Minibinder variants against Thiamine S protein

The target is Thiamine S protein from Methanomicrobiaceae: MKLKIKFFARFAEIFPKETDFEYDGENTVYDALKMFCGKYPEGTESIFNQDGSFQDYVLIMHNFVRIDKDDVKAIQIVSGDEIAVYPPVAGG

The starting minibinder is: QSEMNRVFRTPHDRQVVEEFEDKLDDALSKGKSRREVRELAERFDAKVENPQSRRNFRRFAENILQ

Predicted complex (target, then binder):
């Protein structure tokens, strides 16, 4: 499947700001990001805790909707979907 | 086509959203406050022409600002 993956602010220092990602793994937001981030130096550790959960200061958008980190392994993706990652708004 | 093209159906509205994303990237990089990001989103909301695109943009902005 083909996904668009975007990274904002400090994450764009580690990952490309926008990638058209050809993905063939499990059809969840979690598994797609896990595979993508693992392709980059420091990528996995910038997004995930050592236990494999997402870090607290990582916001994940699926198709312009912010997703709950408890739901990332349940949210299904399809070809044409967009996943975006950015830090939370400061002071919030 | 990408989700951007599906949700923002006109070239004008897509350009508005892309410009907002560029400004959002800069605002987040600079540590702008929630109020400043909201004001940014409001300025770009006024530029979206198609009513359905504007509703989708507002939802997007609300999700950023949660």
């Amino acid at each position: 499947m083909k996904l668009k993956i975007k990274f904002f602010a400090r994450f764009a220092e580690i990952f490309p700001k926008e990638t058209d990602f050809e993905y063939d793994g499990e059809n969840t937001v979690y598994d797609a990001l896990k595979m993508f981030c693992g392709k980059y130096p420091e990528g996995t550790e910038s997004i995930f805790n050592q236990d494999g959960s997402f870090q607290d200061y990582v916001l994940i958008m699926h198709n312009f909707v912010r997703i709950d980190k408890d739901d990332v392994k349940a949210i299904q993706i399809v070809s044409g979907d967009e996943i975006a990652v950015y830090p939370p708004v400061a002071g919030g | 086509q990408s989700e951007m093209n599906r949700v923002f159906r006109t070239p004008h509205d897509r350009q508005v959203v892309e410009e907002f994303e560029d400004k959002l990237d800069d605002a987040l990089s600079k540590g702008k406050s929630r109020r400043e990001v909201r004001e940014l989103a409001e300025r770009f909301d006024a530029k979206v022409e198609n009513p359905q695109s504007r509703r989708n943009f507002r939802r997007f902005a609300e999700n950023i600002l949660q």

Every structure here is computed rather than measured, and every verdict on binding is a prediction drawn from a modelled interface.

True or false: the swap Q1S is expected to cost the binder some of its binding.

Prediction: False; it gains binding. At the binder's N-terminus, Q1 only grazes target G80, whereas S1 rests against target K4 and hydrogen bonds to target E82. Binder S29 also meets target A9. The short hydroxyl side chain may suit this charged patch, at least in this pose. The mutant becomes the parent, the design on which further swaps are made.

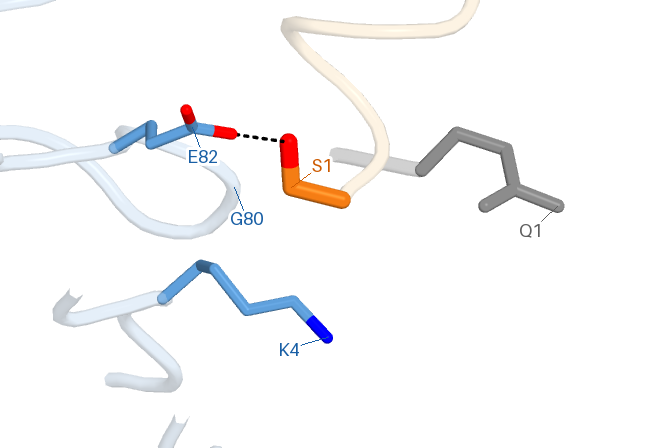
Q1S near target K4, G80 and E82 (blue), with the old side chain (gray) overlaid on the pose of the new one (orange). Throughout, dashed lines are the polar contacts of just the one model drawn; the description keeps to bonds found in a majority of the models.

Where does the S1K mutant stand relative to the parent in predicted binding?

Prediction: Behind it. Lysine gives up serine's contact with target K4 and its hydrogen bond to target E82, and merely brushes target G80. A long, positive side chain plausibly settles less easily beside the target's lysine. The parent keeps S1.

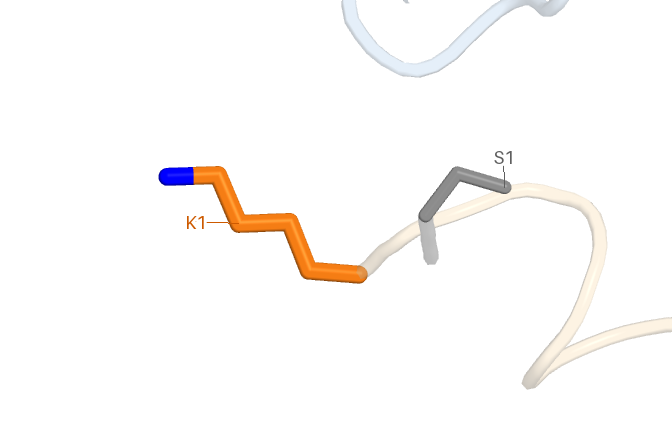
S1K, with the old binder overlaid on the new pose and no target residue near enough to draw.

Would S2N be a step backward for this binder?

Prediction: No, more like standing still. Serine and asparagine, both small and polar, lie against target G80 from this loop position. The contact between binder S29 and target A9 disappears at no evident cost. The swap is not kept.

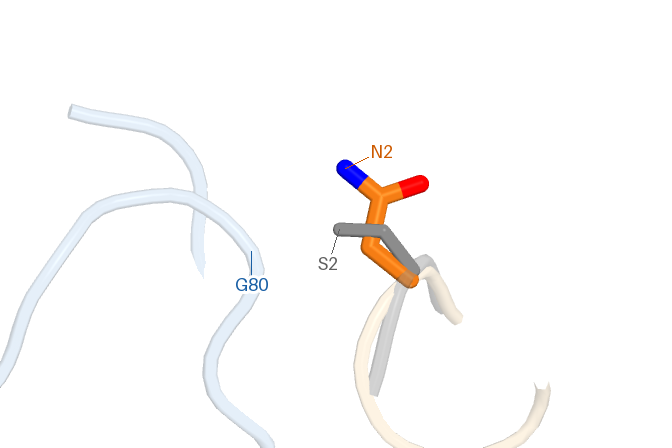
S2N beside target G80.

Does N63G weaken or strengthen the binder's modelled association with the target?

Prediction: It strengthens it. In helix 4, binder N63 leans on target M61, V65 and R66, while glycine makes a backbone hydrogen bond to target R66. Its neighbours gain contacts: binder R59 with target V65, binder F60 with target Y86, and binder I64 with target M61. Binder E3 and S29 lose touch with target F64 and A9, respectively. Removing asparagine may let the helix seat better on this largely hydrophobic surface. N63G is carried forward.

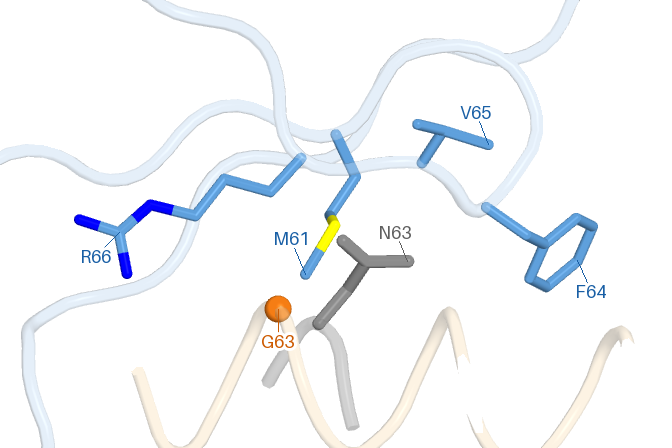
N63G with target M61, F64, V65 and R66.

True or false: L28F is predicted to give up some binding.

Prediction: True, binding is lost. Binder L28, in helix 2, nestles against target P87 and V89. Phenylalanine keeps both and also reaches target A9, Y86 and P88, while binder R34 meets target V89. The added contacts do not explain the loss, though the rigid ring may fit this loop less comfortably than leucine. L28 stays.

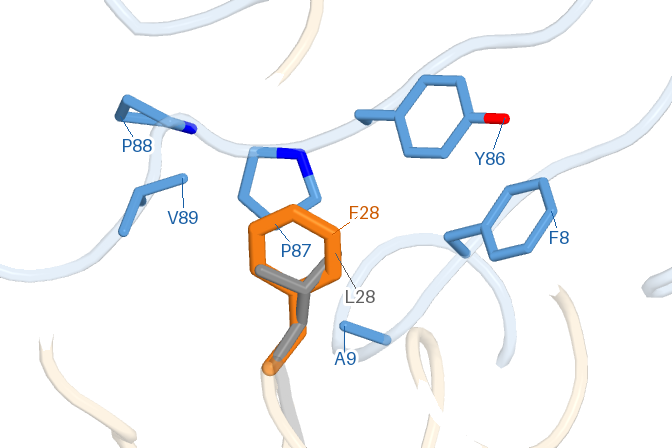
L28F among target F8, A9, Y86, P87, P88 and V89.

How does the D25Y mutant rank against the parent?

Prediction: It falls behind. From helix 2, binder D25 touches target F8, hydrogen bonds to the backbone of target A9 and forms a salt bridge with target K17. Tyrosine lies against target F8, A12 and K17 but makes neither polar interaction, and binder L28 loses target P87. Aromatic bulk appears a poor substitute for a well-placed carboxylate, and the parent keeps D25.

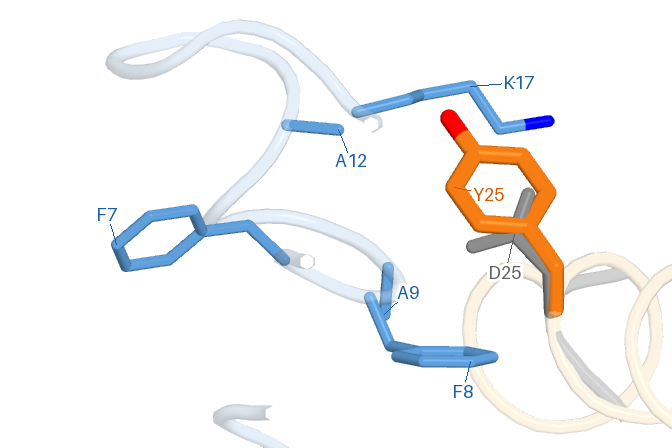
D25Y with target F7, F8, A9, A12 and K17.

Would S2N be a setback now that the parent carries G63?

Prediction: No, it makes little difference. Either side chain only skims target G80 in this background, so the position has little to gain or lose. S2 remains.

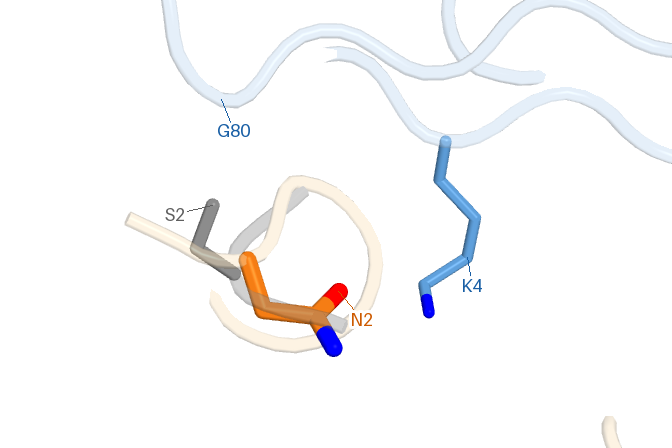
S2N near target K4 and G80.

Is R59V expected to loosen or tighten the association?

Prediction: Neither. Arginine and valine both rest on target V65 from helix 4. That suggests the contact needs only some nonpolar surface, which the stem of arginine supplies about as well as valine does. The parent is unchanged.

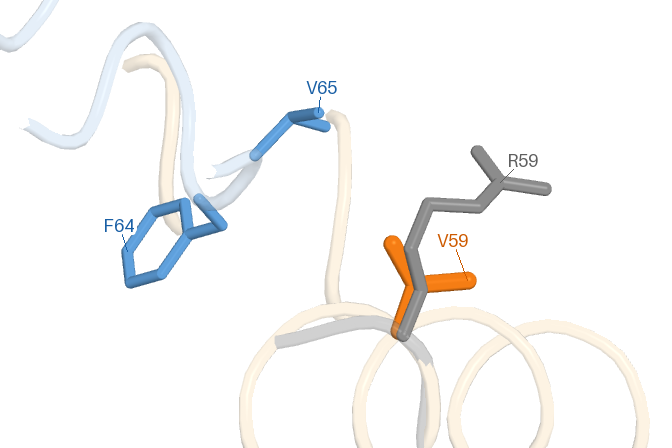
R59V beside target F64 and V65.

True or false: Q66R would reduce the computed binding.

Prediction: False; binding is retained. The binder's C-terminal Q66 has only glancing contact with target R66. The new arginine makes a backbone hydrogen bond to that residue but also brings two positive charges together, and the effects may cancel. The binder keeps Q66.

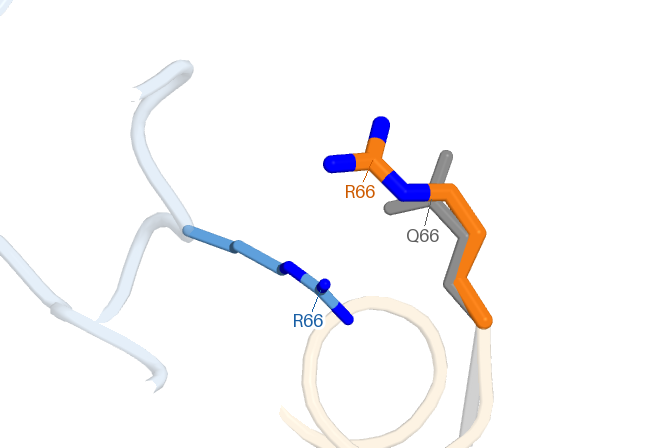
The binder's Q66R swap next to the target's R66.

Where does S29L leave the binder relative to its parent?

Prediction: Level with it. In helix 2, binder S29 scarcely reaches target A9, and leucine makes fuller contact with it. Covering such a small side chain apparently adds little, and the swap is set aside.

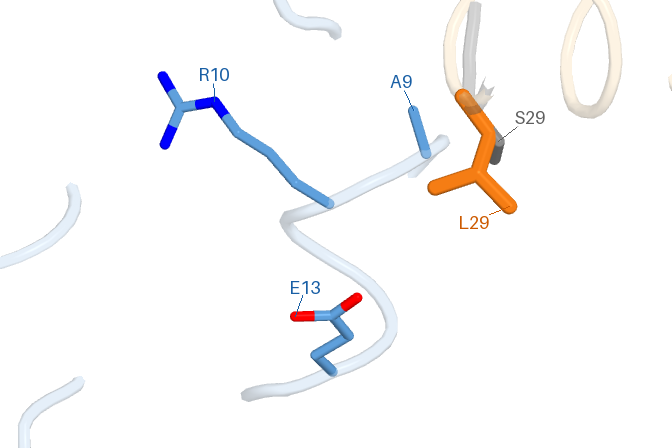
S29L with target A9, R10 and E13.

Would E21K move this binder backward?

Prediction: Yes, modelled binding worsens. Binder E21, in helix 2, forms a salt bridge with target K6 and touches target F8, although it sits near the like charge of target E82. Lysine reverses the arrangement, pairing with E82 while approaching K6. It keeps the F8 contact, and both it and binder E3 pick up target F64. Since these gains do not compensate, the pairing with target K6 seems the more valuable one. E21 stays.

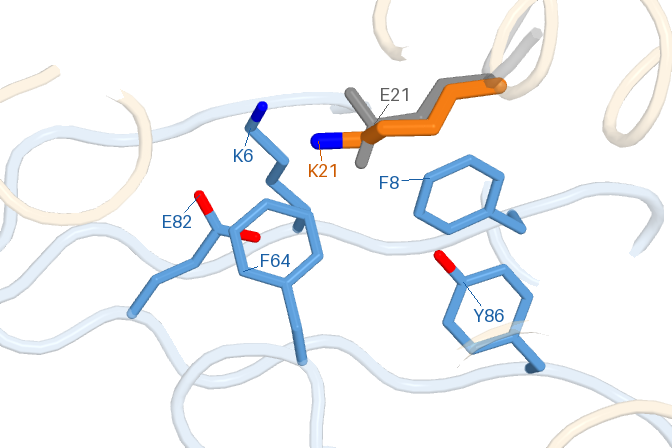
E21K among target K6, F8, F64, E82 and Y86.

Does the L28S mutant weaken or strengthen the predicted association?

Prediction: It weakens it. Leucine's hydrophobic contact with target P87 and V89 gives way to faint brushes with target A9 and P87. Binder R34 gains a contact with target V89, but this does not make up the difference. Serine is probably too short and polar to cover the loop, and L28 is retained.

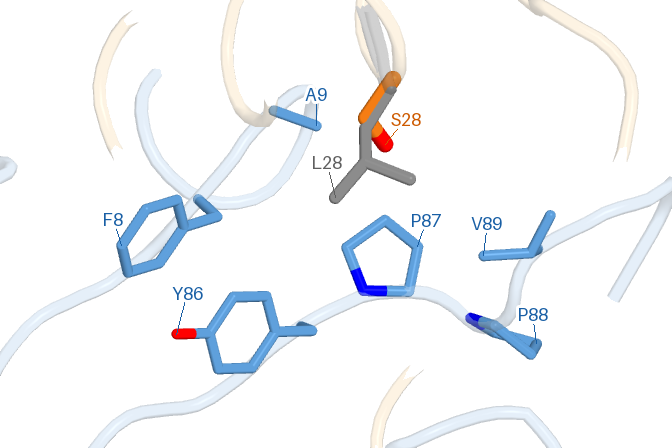
L28S facing target F8, A9 and Y86 through V89.

True or false: swapping the binder's F8 for aspartate, F8D, is expected to cost binding.

Prediction: True, binding drops. Binder F8, in the loop after helix 1, sits against target F64, whereas aspartate finds no lasting partner. Binder M4 loses target F64 too, and binder E3 is no longer close to target N63 or D81. The aromatic contact likely helps hold this whole end of the binder in place. The parent keeps its phenylalanine.

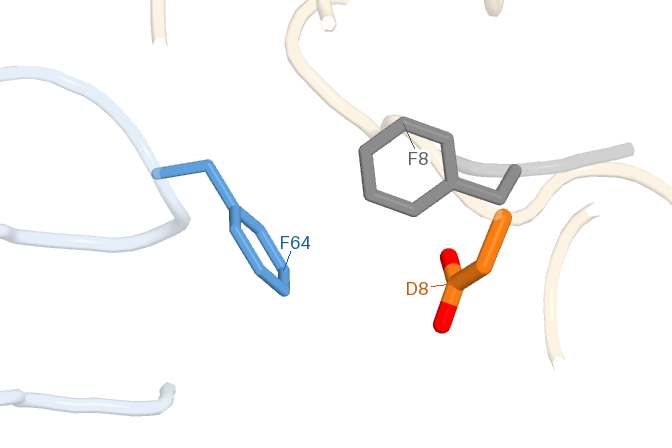
The binder's F8D swap beside target F64.

Where does the E3A mutant place against the parent in computed binding?

Prediction: Ahead of it. In helix 1, binder E3 touches target N63 but puts a negative charge near target D81. Alanine contacts both residues and makes a backbone-to-backbone hydrogen bond with target G80, while binder R6 gains a salt bridge to target D81. Removing the repulsion plausibly lets the helix settle against this acidic loop. E3A joins the parent.

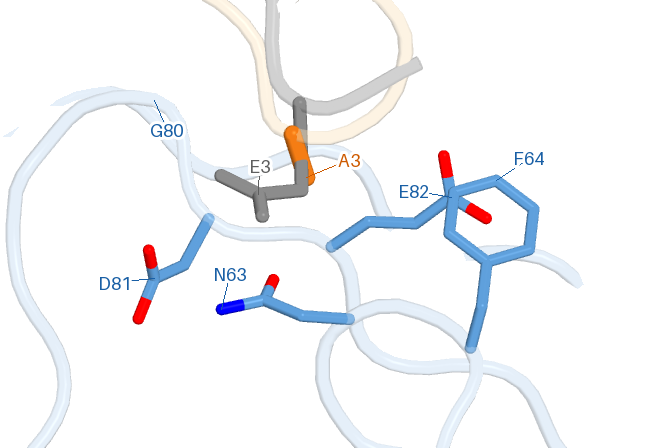
E3A with target N63, F64, G80, D81 and E82.

Would G63Q be a step backward?

Prediction: No, the binder holds its ground. Glutamine keeps the backbone hydrogen bond to target R66, adds a hydrogen bond to that residue's backbone and lies along target V65 and R66. Meanwhile, binder R59 loses target V65. A larger side chain is thus tolerated, so the earlier gain may owe more to removing asparagine than to glycine's small size. G63 stays.

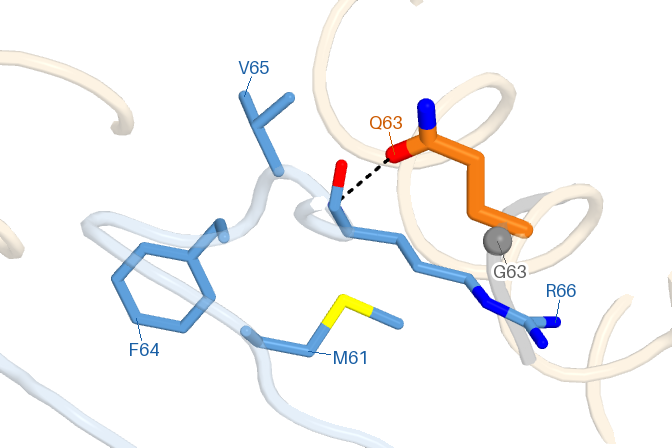
G63Q with target M61, F64, V65 and R66.

Is Q66E predicted to weaken or strengthen the binder's hold?

Prediction: It does neither. A negative charge might seem a natural partner for target R66, but glutamate, like glutamine, hardly reaches it from the end of the chain, and no salt bridge forms. The swap is not adopted.

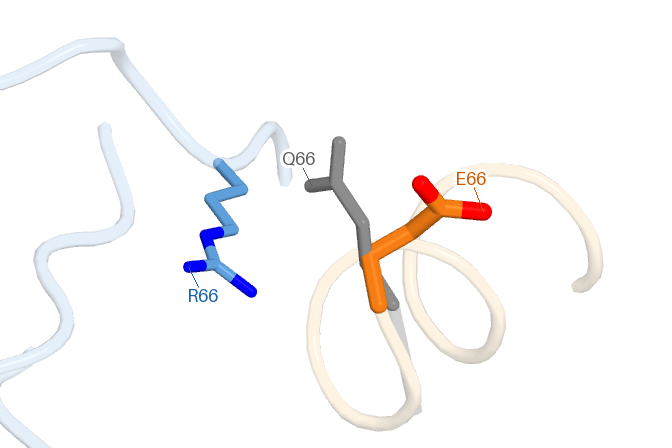
Q66E near target R66.

True or false: S1Q, which restores the starting residue, would cost the current parent some predicted binding.

Prediction: False; binding holds. In this parent, S1 only grazes target S79 and G80 and lacks its earlier hydrogen bond to target E82. Glutamine likewise skims target G80, and binder L28 loses target P87 without a clear penalty. Serine's advantage seems to depend on the rest of the design. The parent retains S1.

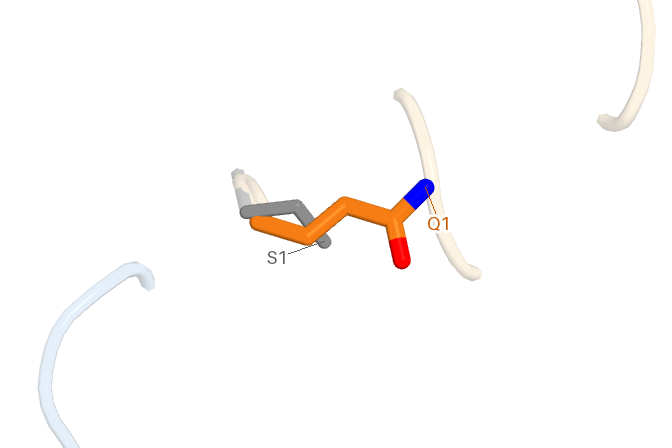
S1Q, with the old binder laid over the new pose and no target residue close enough to show.

How does the S33E mutant compare with the parent?

Prediction: They are about level. From the loop between helices 2 and 3, either residue makes only marginal contact with target V89 and A90, which offer no partner for the added charge. S33 remains.

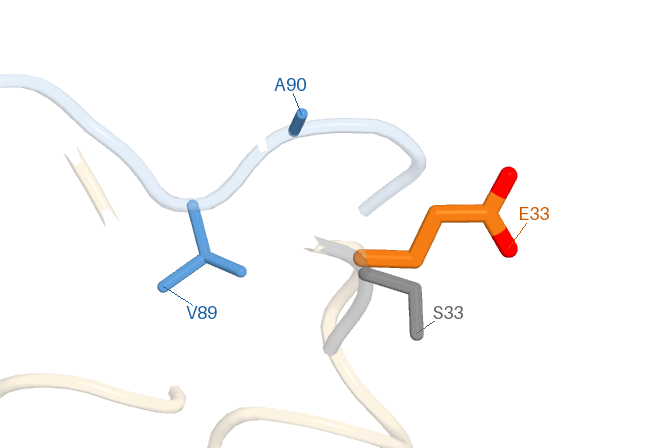
S33E near target V89 and A90.

Would L28K set this binder back?

Prediction: Yes, computed binding worsens. Lysine lies against target Y86 and P87 and hydrogen bonds to the backbone of P87, but gives up leucine's contact with target V89. Elsewhere, binder S1 regains target K4 and E82, and binder S2 meets target G80, without offsetting the loss. Together with the phenylalanine and serine mutants, this suggests a site suited to a medium-sized aliphatic side chain. L28 stays.

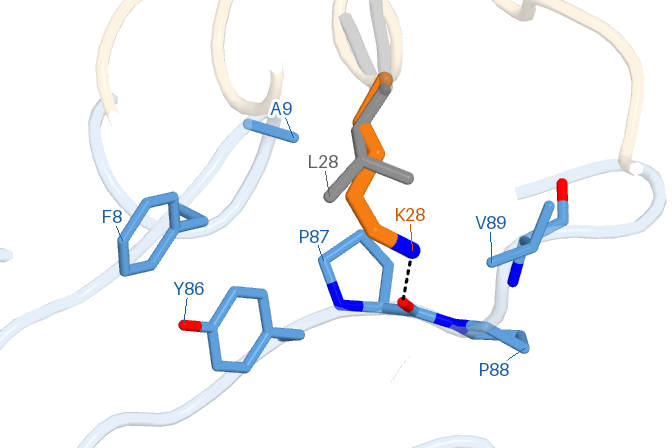
L28K among target F8, A9, Y86, P87, P88 and V89.

The best design in the series carries Q1S, E3A and N63G, and is predicted to bind far better than the start, with a confidently modelled interface: SSAMNRVFRTPHDRQVVEEFEDKLDDALSKGKSRREVRELAERFDAKVENPQSRRNFRRFAEGILQ

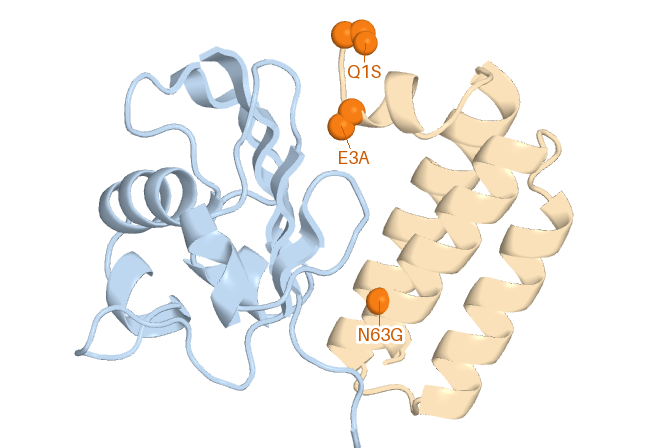
The final complex, with the target pale blue, the binder pale orange and the side chains that differ from the start as orange spheres.

For this target, the predictions favor a binder that covers the exposed hydrophobic residues with well-fitting nonpolar side chains. Binder M4, V7, F8 and F60 gather around target F64; binder F60 and I64 cover target M61; binder L24 and F60 meet target Y86; and binder L28 and V37 cover the target loop bearing P87 and V89. Of these binder positions, only 8 and 28 are tested by swaps. Phenylalanine is favored over aspartate at 8, and leucine over an aromatic, small polar or positive residue at 28.

Around that core, the predictions favor matched charges: acidic binder E21 and D25 opposite target K6 and K17, and a small neutral residue at binder position 3, with binder R6 pairing with target D81. They disfavor glutamate at 3, lysine at 21 and tyrosine at 25. At binder position 63, glycine is preferred to asparagine and glutamine does about as well as glycine, both making a backbone hydrogen bond to target R66. At binder position 1, serine helps in one background and lysine is best avoided, while positions 2, 29, 33, 59 and 66 tolerate the swaps tried. Extra contact alone does not ensure better predicted binding, especially when it displaces a well-fitting leucine or a well-placed salt bridge.